# Reshaping a minibinder against ParE

The target was the plasmid stabilization system protein ParE from Sphingobacteriaceae.

Target sequence: MSLPILWTDEAKETFDNTLIQIEHKWGTSSAAKFVSQANRTLNTITLQPYLFKASYTSNVRQAFITKQTSMFYEVHSTYIAVLFFWDNRQEPIL

Starting binder sequence: QKNGKDGGEIPVLVFPLERKDGTLWKLFILLKPDVSEKEALKLHKKMSKVLKKAVKDFDKLNIKDDKAFVRFLIKALQKAFPGSIVRYQAQKLN

Modelled complex:
Amino acid sequence: MSLPILWTDEAKETFDNTLIQIEHKWGTSSAAKFVSQANRTLNTITLQPYLFKASYTSNVRQAFITKQTSMFYEVHSTYIAVLFFWDNRQEPIL
Amino acid sequence: QKNGKDGGEIPVLVFPLERKDGTLWKLFILLKPDVSEKEALKLHKKMSKVLKKAVKDFDKLNIKDDKAFVRFLIKALQKAFPGSIVRYQAQKLN
């Protein structure tokens, strides 16, 4: 019924970078809240993998962790891949 | 979340790419939130052509640096489609 969650290396890196930026800009309490919200979202998609809409040109789905931070993921036949995290207020990395 | 216009939904284009040496990549291109489905599909088609040429051009250089590869692709897209790309993420698959 529920699918296992697999994290790509990019997902781990962008999660860590997002968390560091949140803590730097808004403090430790906000960072802890973000982790809690991310865990809640991950649990939700294991139970309801298709809850969030797919992109127009792909099977990439955007789950909203907070108002400005999203988790992008794909649903595969035997697992869910967490691809990367993105914050609208982050400056471009490259 | 079901409305893409005001909820911070970001159109994501996905491009599977293959290097001459058999290395497989996915390039994720995040567009402006106000880009329609029709516009996103048109951009996907046009960007696919630019990326296929860019991969071939980069392969001729025989450079193995993964960061240089990604920068080359993004530079080609920015030149052909100025102002269209909000963010990007690249994933090496093998």
């Amino acid at each position: 019924m529920s699918l296992p969650i697999l994290w790509t290396d990019e997902a781990k890196e962008t999660f860590d970078n997002t968390l560091i930026q949140i803590e730097h800009k808004w403090g430790t309490s906000s960072a802890a809240k973000f982790v809690s919200q991310a865990n809640r979202t991950l649990n939700t998609i294991t139970l309801q993998p298709y809850l969030f809409k797919a992109s127009y040109t792909s099977n990439v789905r955007q789950a909203f962790i907070t108002k400005q931070t999203s988790m992008f993921y794909e649903v595969h036949s035997t697992y869910i891949a967490v691809l990367f995290f993105w914050d609208n207020r982050q400056e471009p990395i490259l | 979340q079901k409305n893409g216009k005001d909820g911070g939904e970001i159109p994501v284009l996905v491009f599977p790419l293959e290097r001459k040496d058999g290395t497989l990549w996915k390039l994720f291109i995040l567009l402006k939130p106000d880009v329609s489905e029709k516009e996103a599909l048109k951009l996907h088609k046009k960007m696919s052509k630019v990326l296929k040429k860019a991969v071939k051009d980069f392969d001729k250089l025989n450079i193995k640096d993964d960061k240089a590869f990604v920068r080359f692709l993004i530079k080609a897209l920015q030149k052909a489609f100025p102002g269209s790309i909000v963010r990007y993420q690249a994933q090496k698959l093998n």

All structures and binding outcomes here were computed, and none was measured in an assay.

## The binder's first strand and its helices

The first trial combined Leu13Ala, in the binder's first strand, with Ala40Arg, in its first helix, and predicted binding fell short of the starting design, which remained the baseline. Leu13 had rested against target Thr57, while Ala40 only grazed target Tyr56 and Thr57. The variant had no reliable pose, so lost packing at 13 and crowding at 40 both remained conjecture.

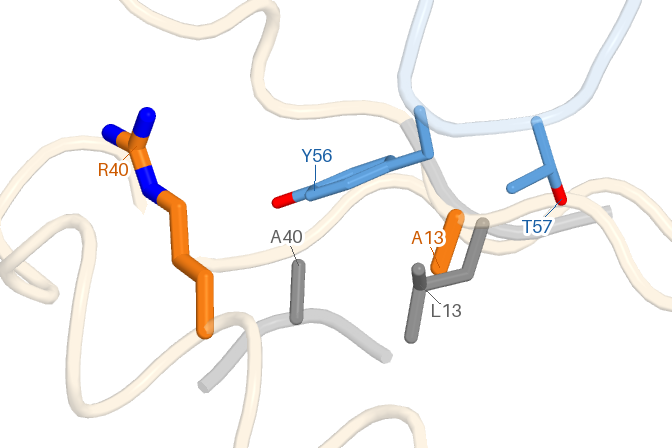
Leu13Ala and Ala40Arg beside target Tyr56 and Thr57, with old side chains in gray, new ones in orange and target residues in blue. In every panel, a dashed line is a polar contact in that particular model; only those that persist from model to model count as bonds in the text.

The next mutations were Lys2Trp and Glu37Phe, and they were predicted to be neutral for binding. In the N-terminal loop, Trp2 lay against target Phe64, Thr66 and Lys67, where lysine had found no steady partner. In the first helix, Phe37 met target Tyr56 as glutamate had. The extra aromatic surface brought no net benefit, and the baseline stood.

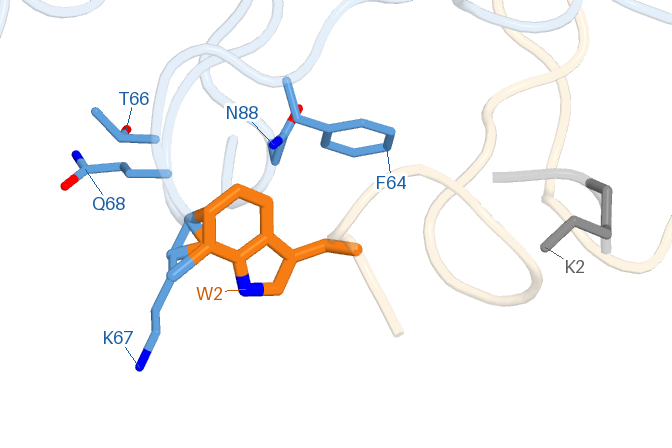
Lys2Trp near target Phe64, Thr66 and Lys67, with the old binder superimposed on the new pose.

The computed verdict on Val70Ile, in the second helix, was improved binding. Neither side chain made steady contact with the target, but binder Ile10 gained packing against target Phe72, and binder Val12 against target Val60. The extra carbon may have acted indirectly through the binder's own fold, although the same gains had appeared in the previous trial without benefit. Ile70 entered the baseline.

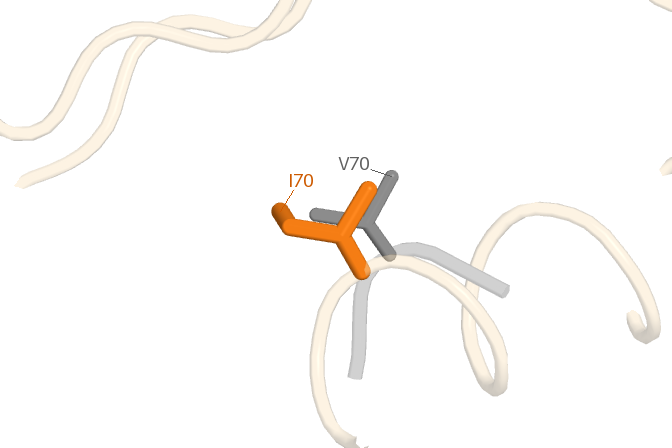
Val70Ile, with no target residue close enough to be drawn.

## The surface around target Trp86

In silico, the Ile85Asn and Arg87Lys variant had an affinity on par with the baseline. Asn85, in the loop before the third strand, kept isoleucine's contact with target Ile93. Lys87, on that strand, lay against target Trp86 and Pro92 as arginine had, which suited the long aliphatic stem the two share. Neither mutation was retained.

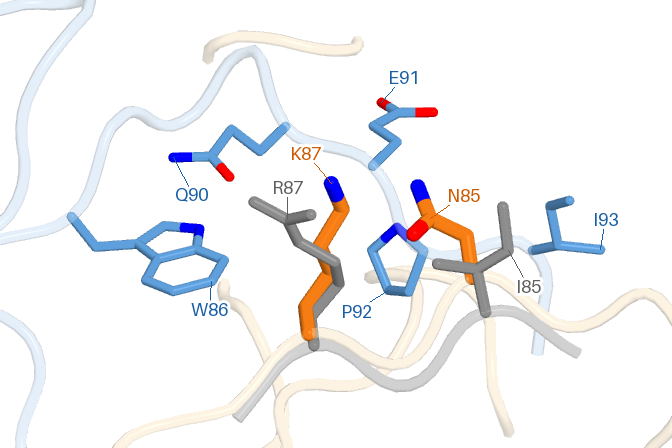
Arg87Lys and Ile85Asn with target Trp86, Pro92 and Ile93.

Pairing Leu30Met with Arg87Lys lowered predicted binding. Leu30, in the second strand, had nestled against target Phe72, Phe84 and Trp86, whereas methionine kept only Trp86. Lys87 lost target Pro92 and made a hydrogen bond to the backbone of target Asp87, and the pose shifted. That new bond apparently did not repay the lost packing.

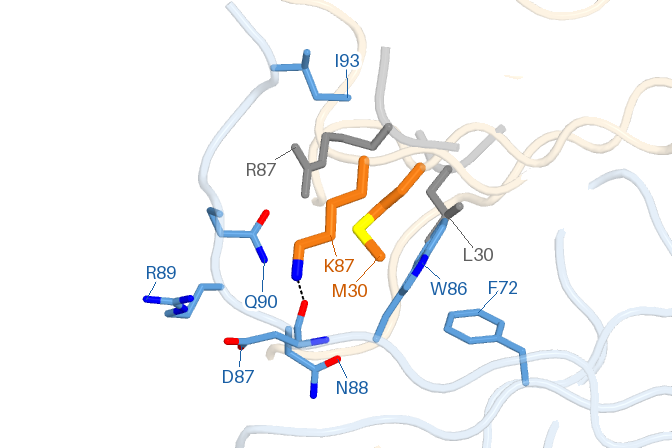
Arg87Lys and Leu30Met with target Phe72, Trp86 and Asp87.

With Leu30Met, Ile85Asn and Arg87Lys together, modelled binding matched the baseline. Met30 reached all three target aromatics, and Lys87 lay along target Trp86, Gln90 and Pro92. Asn85 still touched target Ile93 and also hydrogen-bonded to the backbone of target Glu91. As the only difference from the previous trial, Ile85Asn seemed to compensate, perhaps by steadying this edge of the interface. The baseline was unchanged.

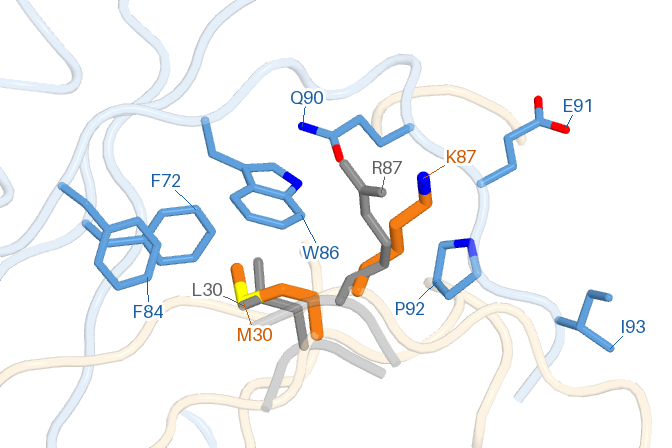
Leu30Met and Arg87Lys with target Phe72, Phe84, Trp86, Gln90 and Pro92.

Leu13Ile, Val35Ala and Arg87Glu came next, with a neutral effect on predicted binding. Ile13 only brushed target Thr57, loop residue 35 lost its backbone hydrogen bond to target Tyr56, and Glu87 kept target Trp86 but not Pro92. New contacts from binder Gln78 and Ile85 to target Leu94 may have offset these losses. A positive charge at 87 was dispensable in this combination, which was not carried forward.

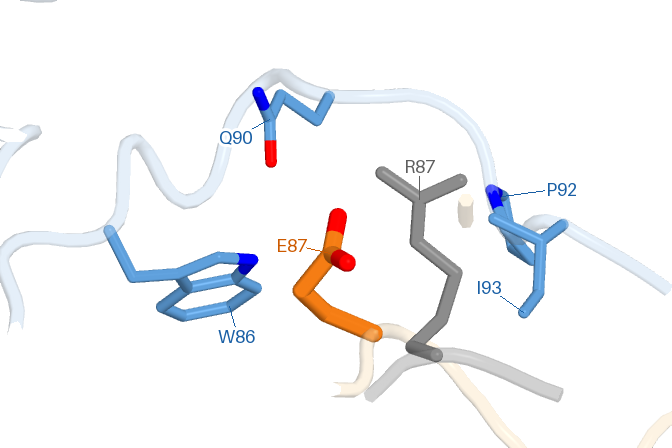
Arg87Glu near target Trp86, Gln90, Pro92 and Ile93.

For Leu30Met alone, the computed verdict was greatly reduced binding. Where leucine had fitted against target Phe72, Phe84 and Trp86, methionine left no dependable pose to inspect. Both are hydrophobic, but branched leucine is less flexible and may have seated more consistently among the rings. Methionine's milder showing in combinations indicated that its cost depended on context.

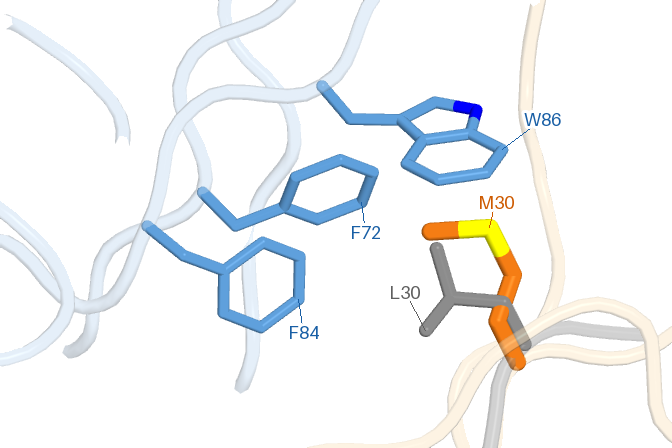
Leu30Met with target Phe72, Phe84 and Trp86.

## The first strand and nearby loops

The calculated affinity of the Gln1Glu, Val12Gln and Val35Leu variant dropped far below the baseline, and its pose was uncertain. At the N-terminus, Gln1 had scarcely reached target Lys67, while Val35 had made its backbone bond to target Tyr56. Val12 had done much more, hydrogen-bonding through its backbone to target Ser55, Thr57 and Ser58 and packing against target Val60 and Phe72. A longer, polar glutamine in that hydrophobic spot was the likeliest cause, though it was never tested alone.

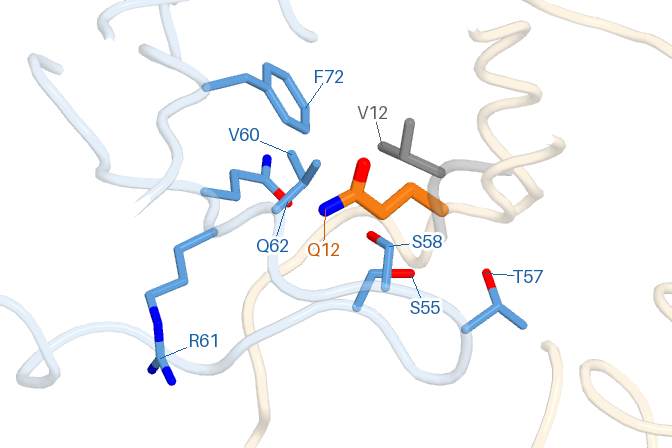
Val12Gln among target Ser55, Thr57, Ser58, Val60 and Phe72.

## The third strand and its neighbours

On its own, Arg87Lys lowered predicted binding. Lysine stayed on target Trp86 but lost target Pro92, and the pose moved, bringing binder Val86 against the tryptophan too. Arginine's broad, flat guanidinium group may have spanned the two rings more reliably. Since the same mutation had been neutral alongside Ile85Asn, the asparagine again looked compensatory.

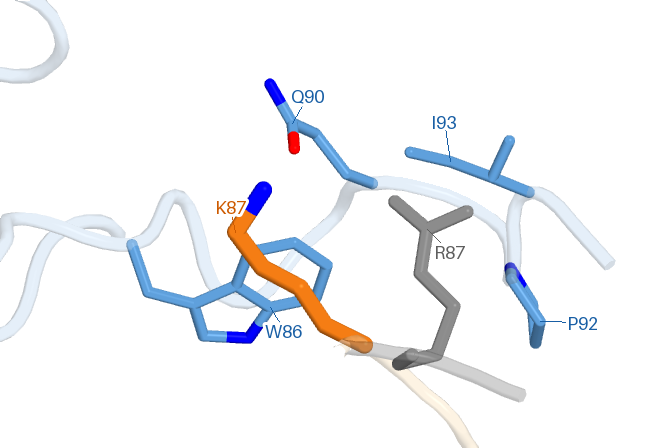
Arg87Lys near target Trp86, Gln90, Pro92 and Ile93.

The Leu30Met and Val86Ile variant underperformed the baseline in predicted binding. Met30 kept all three of leucine's aromatic partners. Ile86, just before the third strand, skimmed target Pro92 and Ile93, where valine had made no steady contact. The decline was smaller than with Leu30Met alone, but the contacts did not explain it.

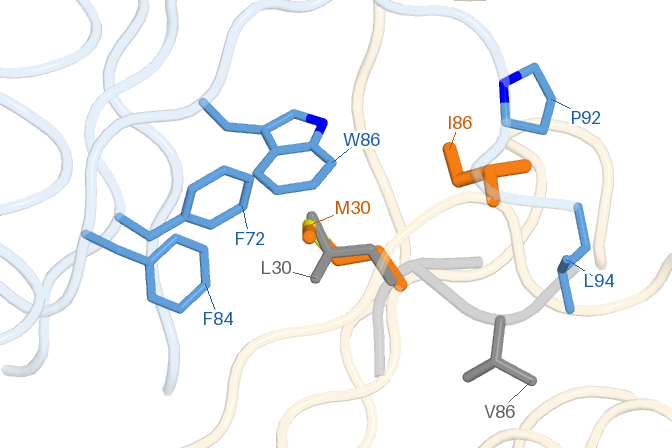
Leu30Met and Val86Ile with target Phe72, Phe84, Trp86 and Pro92.

Phe81Gln with Arg87Lys was computed to be destabilizing for binding. Loop position 81 had no steady hold on the target with either side chain. Lys87 again kept target Trp86 and lost Pro92, the pose shifted, and binder Pro11 came away from target Tyr56. This resembled Arg87Lys alone, so no separate cost could be assigned to Gln81.

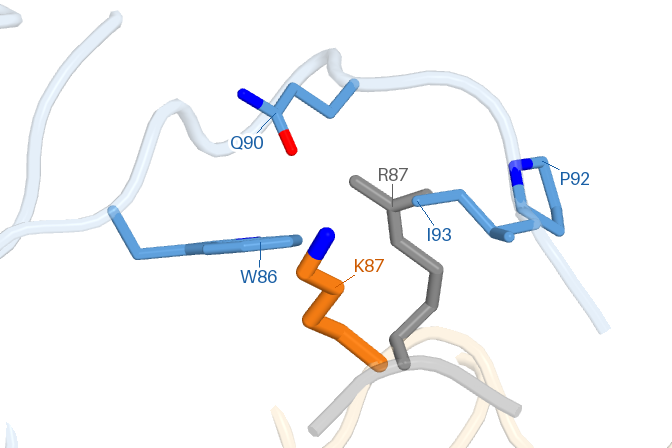
Arg87Lys beside target Trp86, Gln90, Pro92 and Ile93.

For Glu37Tyr with Arg87Ser, the prediction was essentially unchanged binding. Tyr37 extended the first helix's contact from target Tyr56 to Thr57, and even the short Ser87 touched both target Trp86 and Pro92. Neither length nor charge was therefore strictly required at 87, although the tyrosine could have masked a loss. The baseline stayed as it was.

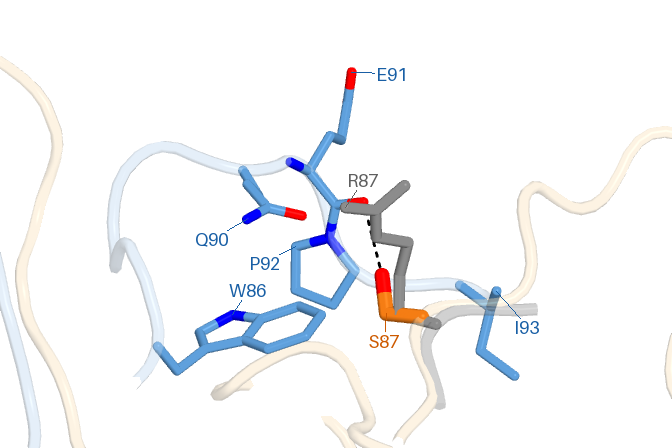
Arg87Ser with target Trp86 and Pro92.

In silico, the affinity of the Leu13Ser and Ile85Val variant was comparable to the baseline. Ser13 replaced leucine's packing on target Thr57 with a hydrogen bond, a natural exchange against a residue bearing both a methyl and a hydroxyl group. The smaller Val85 still reached target Ile93. Neither position seemed to need its original bulk, and neither mutation was kept.

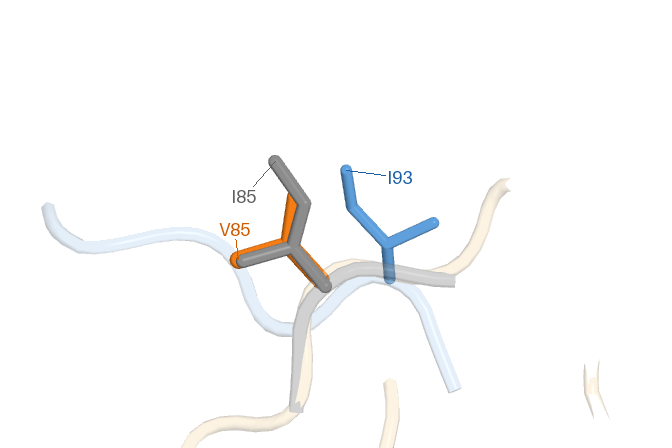
Ile85Val beside target Ile93.

## The edges of the interface

Together, Lys26Arg and Ile85Asn raised predicted binding. In the second strand, Arg26 preserved lysine's salt bridge to target Glu74, with a group able to engage a carboxylate through two hydrogen bonds. Asn85 made only glancing contact with target Ile93, but binder Lys32 gained packing on target Leu94 and binder Arg87 bonded to the backbone of target Gln90. A better salt bridge or a resettled loop could each have contributed, and both mutations joined the baseline.

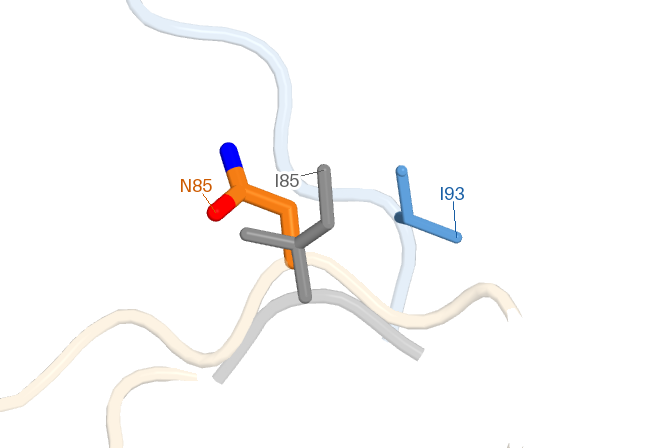
Ile85Asn next to target Ile93.

The variant carrying Glu9Gln, Ile10Lys and Ala40Val outperformed that baseline in modelled binding. In the N-terminal loop, Glu9 had hardly touched target Lys53 and Gln62, whereas neutral Gln9 packed against target Phe52 and Gln62 and hydrogen-bonded to the latter's backbone. Lys10 kept its own backbone bond to Gln62 but traded packing on target Gln62 and Phe72 for Pro92. Val40 turned alanine's marginal contact with target Tyr56 into proper packing.

These gains apparently outweighed several losses, including the contacts of binder Val12 and Leu13 with target Thr57. No single mutation could be credited, and all three were carried forward.

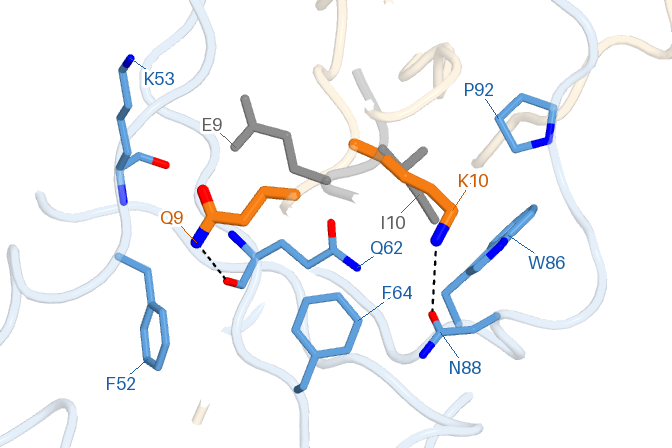
Ile10Lys and Glu9Gln with target Phe52, Lys53, Gln62 and Pro92.

The mutations Asn3Tyr, Leu30Ile and Gln89Asn were predicted to be strongly destabilizing for binding. Tyr3, in the N-terminal loop, added target Lys67 to its contact with Phe64, and Asn89, on the third strand, stayed against target Phe84. Ile30 kept target Phe84 and Trp86 but lost Phe72, and binder Arg87 lost a hydrogen bond to the backbone of target Glu91. Branching closer to the backbone may have made isoleucine a poorer fit than leucine, though the trial did not isolate it.

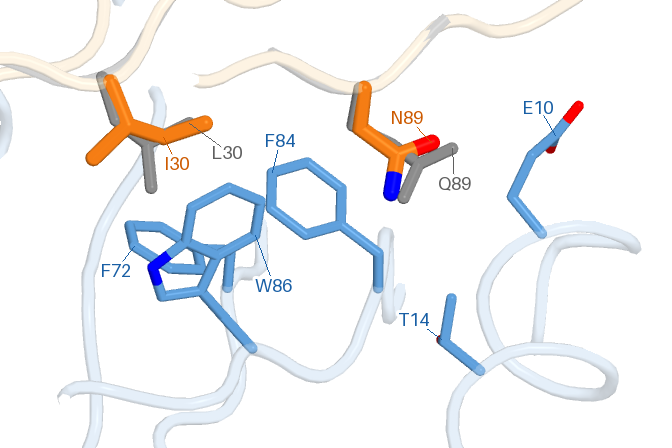
Leu30Ile and Gln89Asn with target Phe72, Phe84 and Trp86.

## The interface as a whole

The best design carried Glu9Gln, Ile10Lys, Lys26Arg, Ala40Val, Val70Ile and Ile85Asn. It was predicted to bind far better than the starting design, with a confidently modelled interface.

Final binder sequence: QKNGKDGGQKPVLVFPLERKDGTLWRLFILLKPDVSEKEVLKLHKKMSKVLKKAVKDFDKLNIKDDKAFIRFLIKALQKAFPGSNVRYQAQKLN

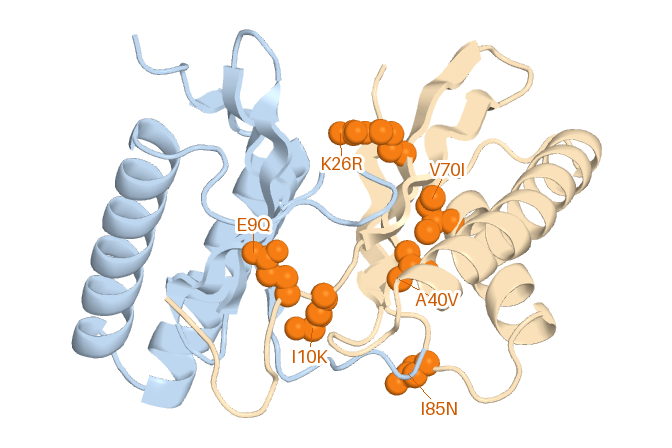
The final complex, with the target in pale blue, the binder in pale orange and side chains that differ from the start as orange spheres.

The predictions favored a well-fitted hydrophobic centre, with binder Leu30 against target Phe72, Phe84 and Trp86, and binder Val12 against target Val60 and Phe72 while its backbone bonded to target Ser55 and Ser58. Binder Phe28, never varied, covered target Val60, Leu83 and Phe84.

Around that centre, the favored design placed Arg26 opposite target Glu74, Gln9 and Lys10 along target Gln62, and a small hydrophobic Val40 on target Tyr56. Arg87 lay across target Trp86 and Pro92 with polar Asn85 nearby, and Ile70 helped without steady target contact. Most of these choices were supported only in combination.

The predictions argued most directly against methionine at binder position 30, and against lysine at 87 without Asn85. Isoleucine at 30, glutamine at 12 and arginine at 40 were suspect from combined mutations only. Aromatics at 2 or 37 brought no predicted gain in the variants tried, so added bulk at the rim seemed to matter less than preserving the central fit.